Designing a minibinder against a halobacterial DUF2249 protein

Our target was a DUF2249 domain-containing protein from Halobacteria, or possibly one domain of it. Its binding site combined a proline-rich loop with neighbouring helices bearing both hydrophobic and charged side chains.

The target sequence was: MEPSMLDRTDAPTDRPTDHLDVRSLGPPEPLQRTLERLAELPDETVLLQRNDRVPRFLFPKLDDRGYAYETLERDDDVVTAIWKP

The starting design, a minibinder of 94 residues, was: RRIRWTRDDIIAQLAQAVDVYFEVPEERLRRFGESPESIARELLEIEDDAAAFRRARRLRAKFDRDGELSRRRMDEQARRIVRTLRILRRLLAQ

Co-folded model of the target and the binder:
């Protein structure tokens, strides 16, 4: 299920993935948890964040930290793939 | 690298909570001269949690001109905003 999602993005498909579902969390926890997880992950790991909305406030923070990312809006959720280029 | 929470970050996150939990279209807020950000800025200045709840609750009732929302629902919405406010105050104080 999740691997087919990466095929729809420019995210690398040959790296380990980690998953973070923030749909049950309210602000500021989605942003806080995502950045904390990224700080803990090995550089080669792609993080897949599942959200109930586009995480607009995350993108400037990702830009500042040198991450690439791509968001897919689906019928029932929003997934953002985050990785080091 | 640790997250540094600026006052602008705090306002943005509280505004997002207002948008998410009140569920009032920005068009309707604008008709009352408000935005999620303006509401967030007002609530951030209220130190007392009970006072912040009462203000958030009164604002929500103001935006429900047609009386479509239950009292219990509006209480819950205001409570969620105040929960976020408490978290953000701790982050700002760091």
């Amino acid at each position: 299920m999740e691997p087919s999602m990466l095929d729809r993005t420019d995210a690398p498909t040959d790296r380990p993935t980690d998953h973070l579902d923030v749909r049950s969390l309210g602000p500021p926890e989605p942003l806080q948890r995502t950045l904390e997880r990224l700080a803990e992950l090995p550089d080669e790991t792609v993080l897949l964040q599942r959200n109930d909305r586009v995480p607009r406030f995350l993108f400037p923070k990702l830009d500042d930290r040198g991450y690439a990312y791509e968001t897919l809006e689906r019928d029932d959720d929003v997934v953002t793939a985050i990785w080091k280029p | 690298r640790r997250i540094r929470w600026t006052r602008d970050d705090i306002i943005a996150q509280l505004a997002q909570a207002v948008d998410v939990y009140f569920e009032v279209p920005e068009e309707r807020l604008r008709r009352f001269g408000e935005s999620p950000e303006s509401i967030a800025r007002e609530l951030l200045e209220i130190e007392d949690d009970a006072a912040a709840f009462r203000r958030a609750r009164r604002l929500r009732a103001k935006f429900d001109r047609d009386g479509e929302l239950s009292r219990r629902r509006m209480d819950e919405q205001a409570r969620r905003i105040v929960r976020t406010l408490r978290i953000l105050r701790r982050l700002l104080a760091q």

Nothing was measured in an assay, so every structure and every effect on binding here is a model's prediction.

At the start, the binder's first helix lay across the target's Pro27, Pro28, Leu31 and Phe57, and its fifth helix met the same prolines. A script chose the changes, building each candidate on the best design so far, which I will call the current lead.

Consider first tyrosine in place of Gln13, which was predicted to worsen binding greatly. This glutamine, in the binder's first helix, had rested against the target's Pro28 and Leu31. With tyrosine there, no reliable bound arrangement emerged. Perhaps the rigid ring was too bulky for the space, although there were no trustworthy new contacts to check that against.

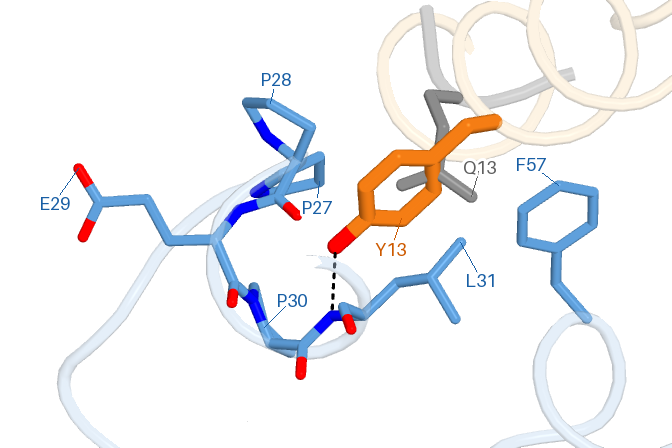
Tyrosine in place of Gln13 near target Pro27, Pro28 and Leu31, with the old side chain gray, the new one orange and target residues blue. Throughout, dashed lines are the polar contacts of just the one model drawn; the discussion ignores those that don't recur across predictions.

With tyrosine in place of Gln13, phenylalanine in place of Tyr21 and lysine in place of Leu88, the predicted affinity fell sharply. In the current lead, Tyr21 had touched the target's Pro27, and Leu88, in the fifth helix, its Pro28. This candidate could not be placed with confidence either. Tyrosine at position 13 had caused the same trouble alone, so the other changes could not be judged.

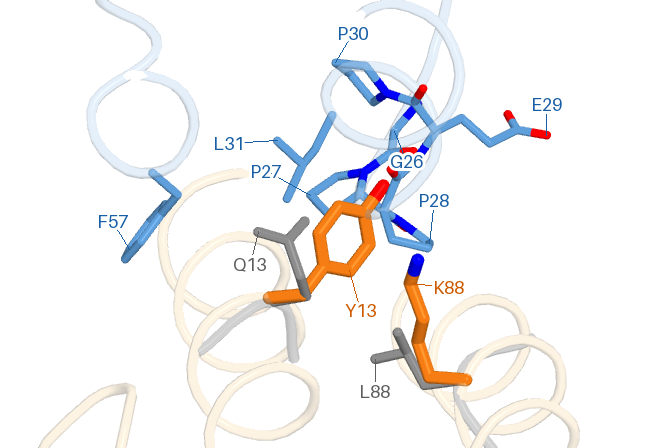
Tyrosine in place of Gln13 and lysine in place of Leu88, laid onto the earlier pose near target Pro27, Pro28 and Leu31.

Next came arginine in place of Gln13; relative to the current lead, modelled binding deteriorated severely. Again there was no dependable complex. A plausible reading is that a large, charged group was poorly suited to the nonpolar surface of the target's Pro28 and Leu31. The starting design remained the current lead.

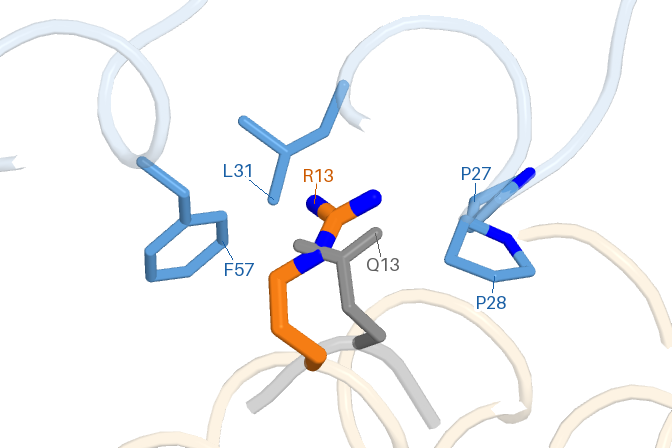
Arginine in place of Gln13, with target Pro27, Pro28, Leu31 and Phe57.

The variant with histidine in place of Gln16 was predicted to bind far more avidly than the current lead. Like the glutamine, this first-helix histidine lay against the target's Pro27 and Phe57, and its flat ring may have fitted their rings better. In the fifth helix, Thr84 gained packing against the target's Pro27, and Ile87 against its Glu29, suggesting a snugger fit overall. This candidate became the current lead.

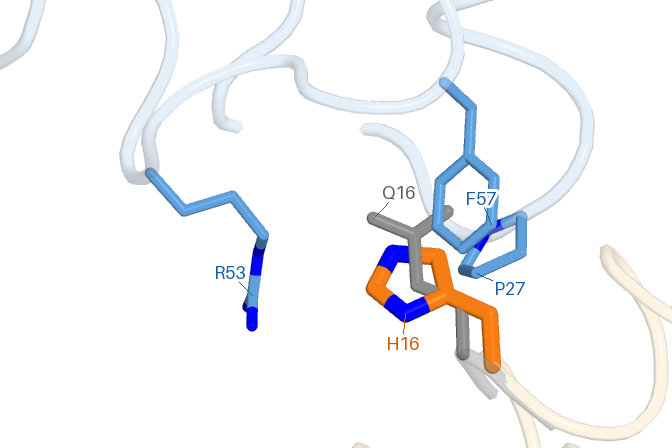
Histidine in place of Gln16, with target Pro27, Arg53 and Phe57.

The form with isoleucine in place of Thr84 gripped the target far less tightly in the prediction. The threonine had both nestled against the target's Pro27 and made a hydrogen bond to its backbone, whereas the isoleucine version had no convincing placement. Isoleucine branches as threonine does but is larger and has no hydroxyl, so the missing bond, the added bulk or both may have been responsible.

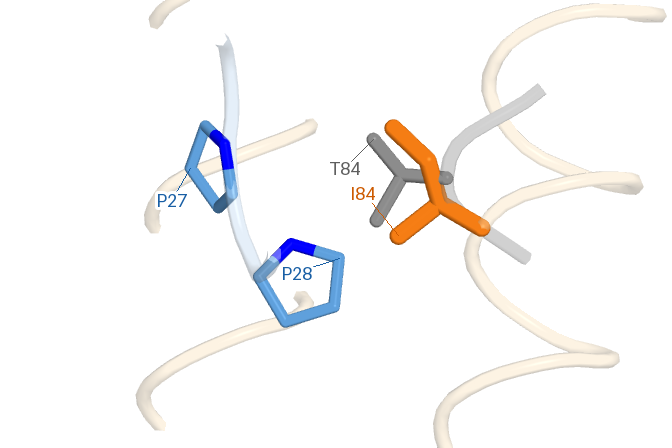
Isoleucine in place of Thr84, beside target Pro27 and Pro28.

Now consider isoleucine in place of Leu88, which left predicted binding about where it was. Both isomers touched the target's Pro28. Around them, the binder's Leu91 picked up a contact with that proline while Trp5 lost one. Either hydrophobic shape seemed to serve, and without a gain the current lead kept its leucine.

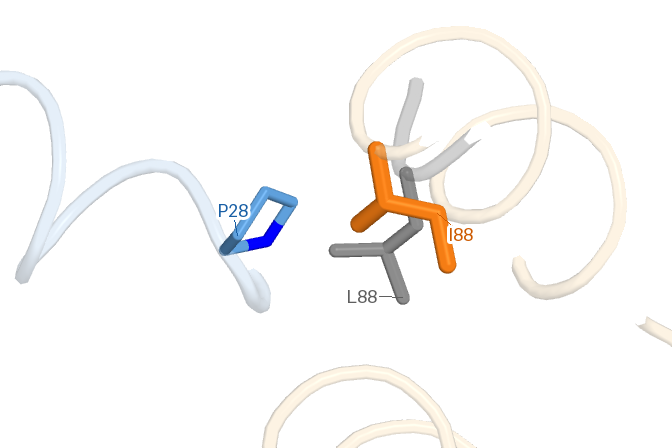
Isoleucine in place of Leu88, beside target Pro28.

With phenylalanine introduced in place of Trp5, the computed affinity held roughly steady. The tryptophan, in the binder's opening loop, had covered the target's Pro28, Leu31 and Gln32. The smaller ring kept Leu31 and Gln32 but no longer reached the proline, suggesting that this particular contact was dispensable. Tryptophan stayed.

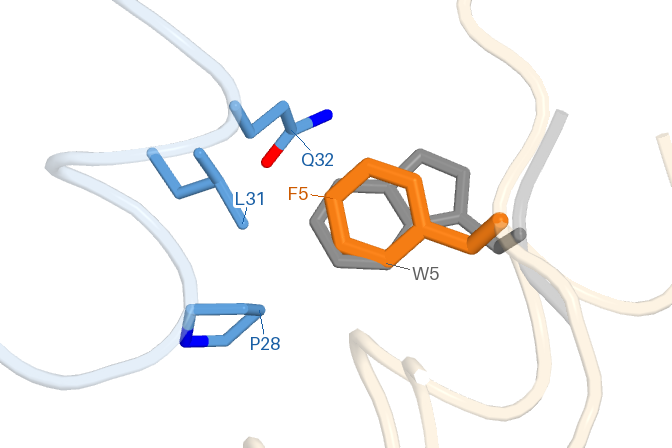
Phenylalanine in place of Trp5, with target Pro28, Leu31 and Gln32.

Then came leucine in place of Gln13; against the current lead, predicted binding deteriorated. Leucine kept the contacts with the target's Pro28 and Leu31 and added Gln32, but the binder shifted. Its Trp5 moved from the target's Pro28 and Leu31 to Leu35 and Glu36, its Ile3 lost Glu36, and its Asp9 gained a salt bridge to the target's Arg65. These exchanges did not clearly explain the decline, but hydrophobicity alone was apparently not enough here.

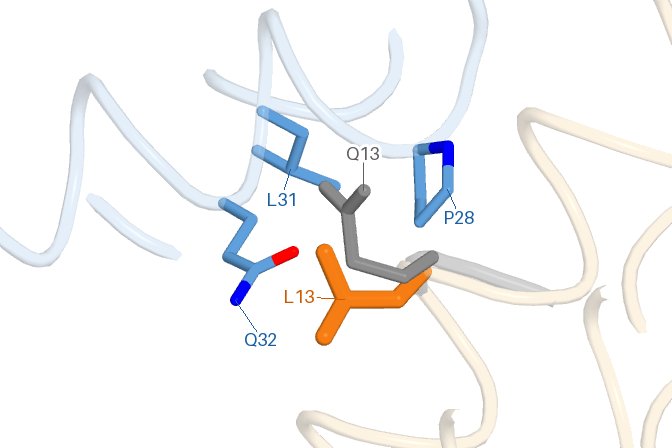
Leucine in place of Gln13 near target Pro28, Leu31 and Gln32, with the old binder laid onto the new pose.

The variant with tyrosine in place of Thr84 was expected to bind much less avidly than the current lead, and it yielded no credible complex. Tyrosine has a hydroxyl, but carries it at the far end of a large ring. It probably could neither occupy threonine's small space nor reproduce its hydrogen bond to the backbone of the target's Pro27.

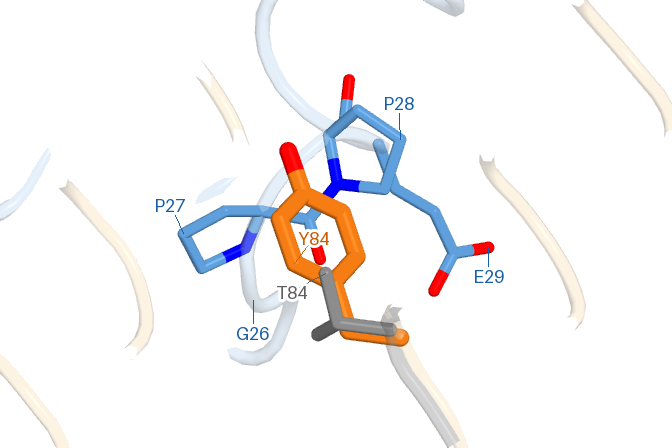
Tyrosine in place of Thr84, laid onto the earlier pose near target Gly26, Pro27, Pro28 and Glu29.

The form with isoleucine in place of Thr84, leucine in place of Ile87 and glutamine in place of Leu91 had a far weaker modelled grip. These fifth-helix positions had met the target's Pro27, its Pro28 and Glu29, and its Gln32, respectively. Now the binder's position was uncertain. Since the change at position 84 had been enough to do that alone, we learned little about its companions.

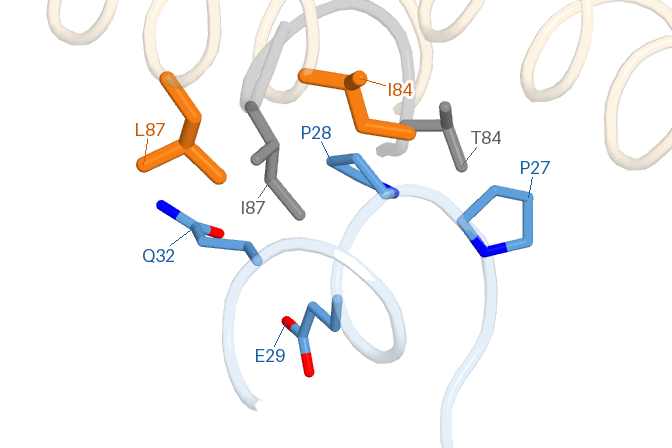
Isoleucine in place of Thr84 and leucine in place of Ile87, with target Pro27, Pro28, Glu29 and Gln32.

Consider leucine in place of Val20, valine in place of Ile87 and proline in place of Leu88, which together were predicted to worsen binding greatly. Each kept its target partners: Arg53 for position 20, Pro28 and Glu29 for 87, and Pro28 for 88. However, the binder's Thr84 lost its hydrogen bond and packing with the target's Pro27, and its Arg83 lost a salt bridge to Glu29. Proline interrupts a helix's backbone hydrogen bonds and may have distorted the fifth helix, though it was not tested alone.

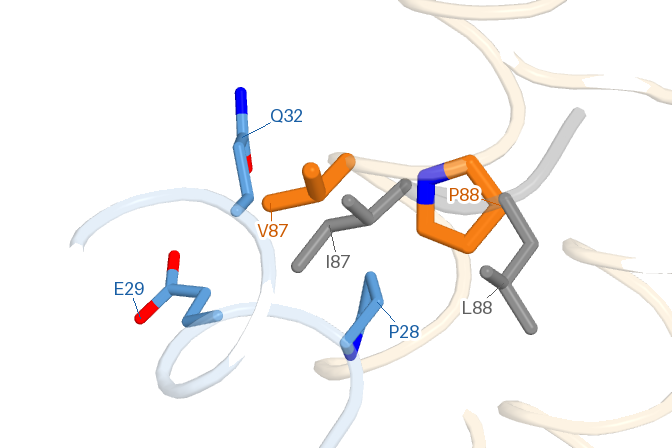
Valine in place of Ile87 and proline in place of Leu88, with target Pro28, Glu29 and Gln32.

With lysine introduced in place of Val20, the predicted affinity fell. The first-helix valine had leaned on the target's Arg53. Lysine did too, and formed a salt bridge with the neighbouring Asp52, but it also brought its positive charge close to the arginine's. Other contacts were reshuffled, with the binder's His16 gaining Arg53 and its Tyr21 losing the target's Pro27, for example. Repulsion may have outweighed the new bridge.

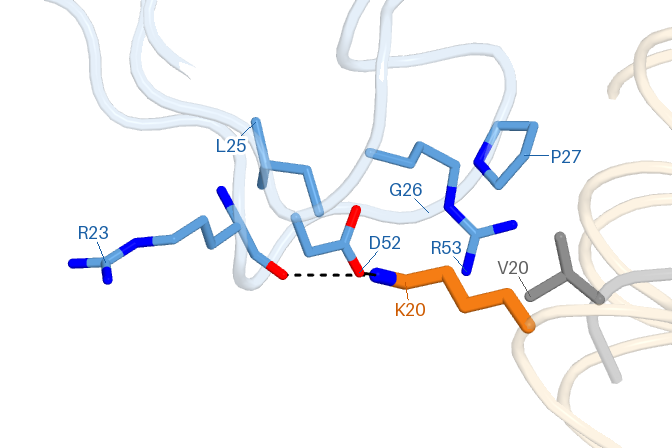
Lysine in place of Val20, with target Pro27, Asp52 and Arg53.

For lysine in place of Leu91, computed binding deteriorated steeply relative to the current lead. Leucine's packing against the target's Gln32 gave way to a hydrogen bond with that residue, and the binder's Ile87 lost touch with the target's Glu29. An exposed hydrogen bond competes with water and may have been a poor trade for nonpolar packing, although the contacts hardly explained so large a drop.

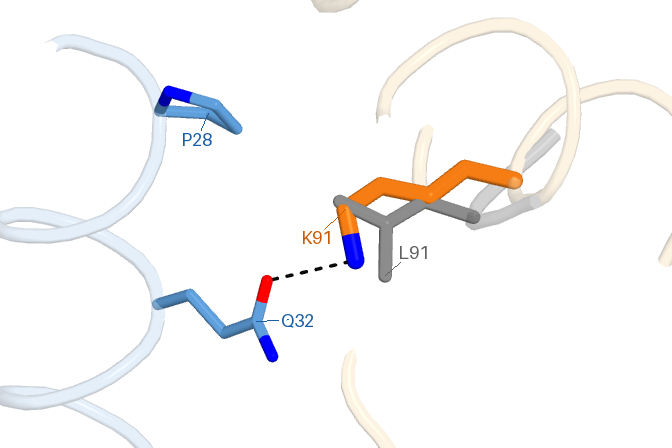
Lysine in place of Leu91, with target Pro28 and Gln32.

The variant with methionine in place of Gln13, glutamate in place of His16 and glutamate in place of Arg73 was predicted to bind far more avidly than the current lead. Methionine kept the target's Pro28 and Leu31 and also reached Gln32. Glu16 stayed against the target's Phe57 but left Pro27, while position 73, in the fifth helix, had no consistent target contact before or after. The binder shifted, so that Trp5 exchanged the target's Pro28 and Leu31 for Leu35 and Glu36, Ile3 reached the target's Ala39, and Arg83 lost its bridge to Glu29.

Leucine at position 13 had produced similar contacts and a similar shift with a worse prediction, so those alone did not explain the gain. Flexible, unbranched methionine may have fitted more comfortably, but no single change could be credited. All three were carried forward in the new current lead.

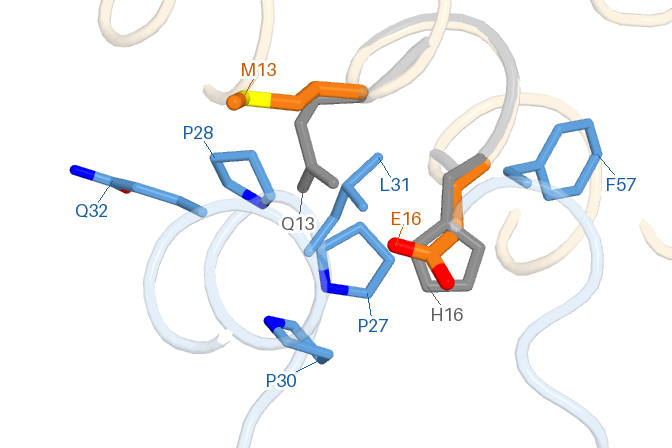
Methionine in place of Gln13 and glutamate in place of His16 near target Pro28, Leu31, Gln32 and Phe57, with the old binder laid onto the new pose.

The form with valine in place of Ile3 was modelled to grip about as tightly as the current lead. From the opening loop, isoleucine had reached the target's Leu35, Glu36 and Ala39, whereas the shorter valine touched only Glu36. Those lost contacts at the edge of the site seemed to contribute little, and the change was not kept.

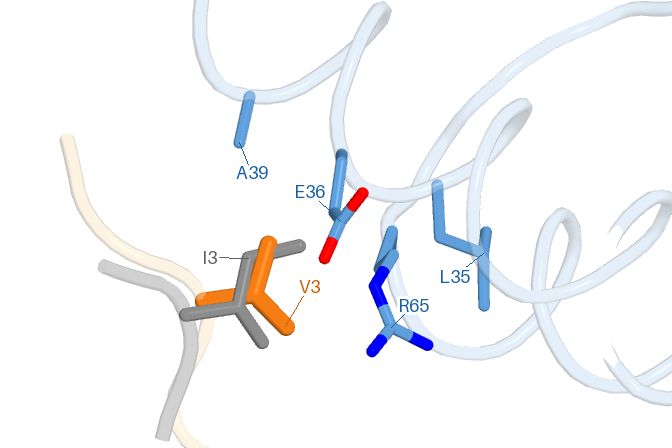
Valine in place of Ile3, with target Leu35, Glu36 and Ala39.

Consider aspartate in place of Glu16, glycine in place of Ala17 and glutamate in place of Asp19, which together left predicted binding much the same. Positions 16 and 19 both stayed against the target's Phe57. Asp16 added contact with the target's Pro27 and a salt bridge to Arg53, and Glu19 bridged to its Arg56. Glycine, however, only grazed Pro27, where alanine had packed. Lost packing and glycine's tendency to loosen helices may have offset the bridges. These changes were not adopted.

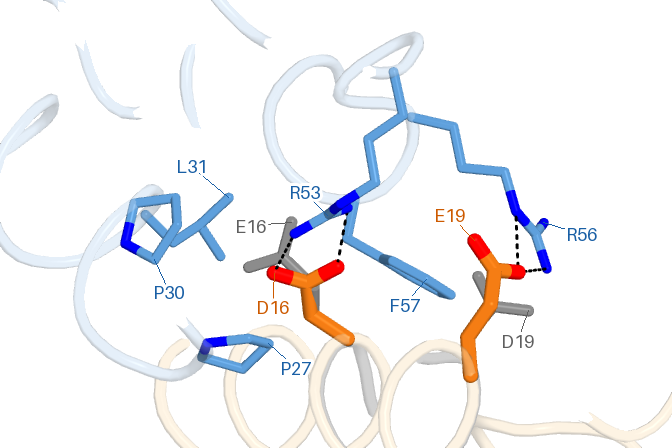
Aspartate in place of Glu16 and glutamate in place of Asp19, with target Pro27, Arg53, Arg56 and Phe57.

The best design overall therefore differed from the start by Met13, Glu16 and Glu73. It was predicted to bind far better than the starting design, with a confidently modelled interface.

Its sequence was: RRIRWTRDDIIAMLAEAVDVYFEVPEERLRRFGESPESIARELLEIEDDAAAFRRARRLRAKFDRDGELSRREMDEQARRIVRTLRILRRLLAQ

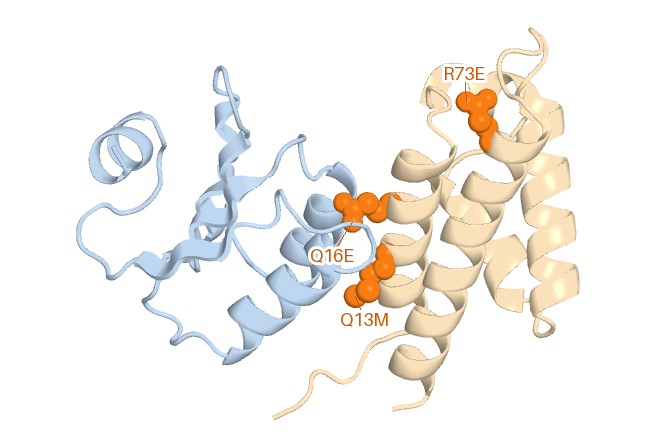
The whole final complex, with the target pale blue, the binder pale orange and the side chains that differ from the start as orange spheres.

So what did this target want from a binder? The predictions favored close, mostly nonpolar cover for its Pro27, Pro28, Leu31 and Gln32, supplied by the binder's Met13, Ala17, Val20 and Tyr21 on one helix and Thr84, Ile87, Leu88 and Leu91 on another. Position 13 did best with unbranched, uncharged side chains, either glutamine or, alongside other changes, methionine. Position 84 favored threonine over larger residues, perhaps for its size as much as its hydroxyl, since in the final complex Thr84 lay against Pro28 and Tyr21 made the hydrogen bond to the backbone of Pro27.

Against the target's Phe57, the predictions favored histidine over glutamine at binder position 16, and accepted acidic residues there in combination with other changes. Around that core, the binder's acids met the target's bases: Asp8 and Asp9 paired with Lys61, Asp9 with Arg65, and Glu26 with Arg56, although none of these was varied. Smaller hydrophobic residues were tolerated at binder positions 3 and 5, as was isoleucine at 88.

The predictions argued against tyrosine, arginine or leucine at binder position 13, added bulk at 84, lysine at 20 or 91, and probably proline within the fifth helix. They favored preserving the fit around the target's prolines, and an extra salt bridge or hydrogen bond was no guarantee of better predicted binding.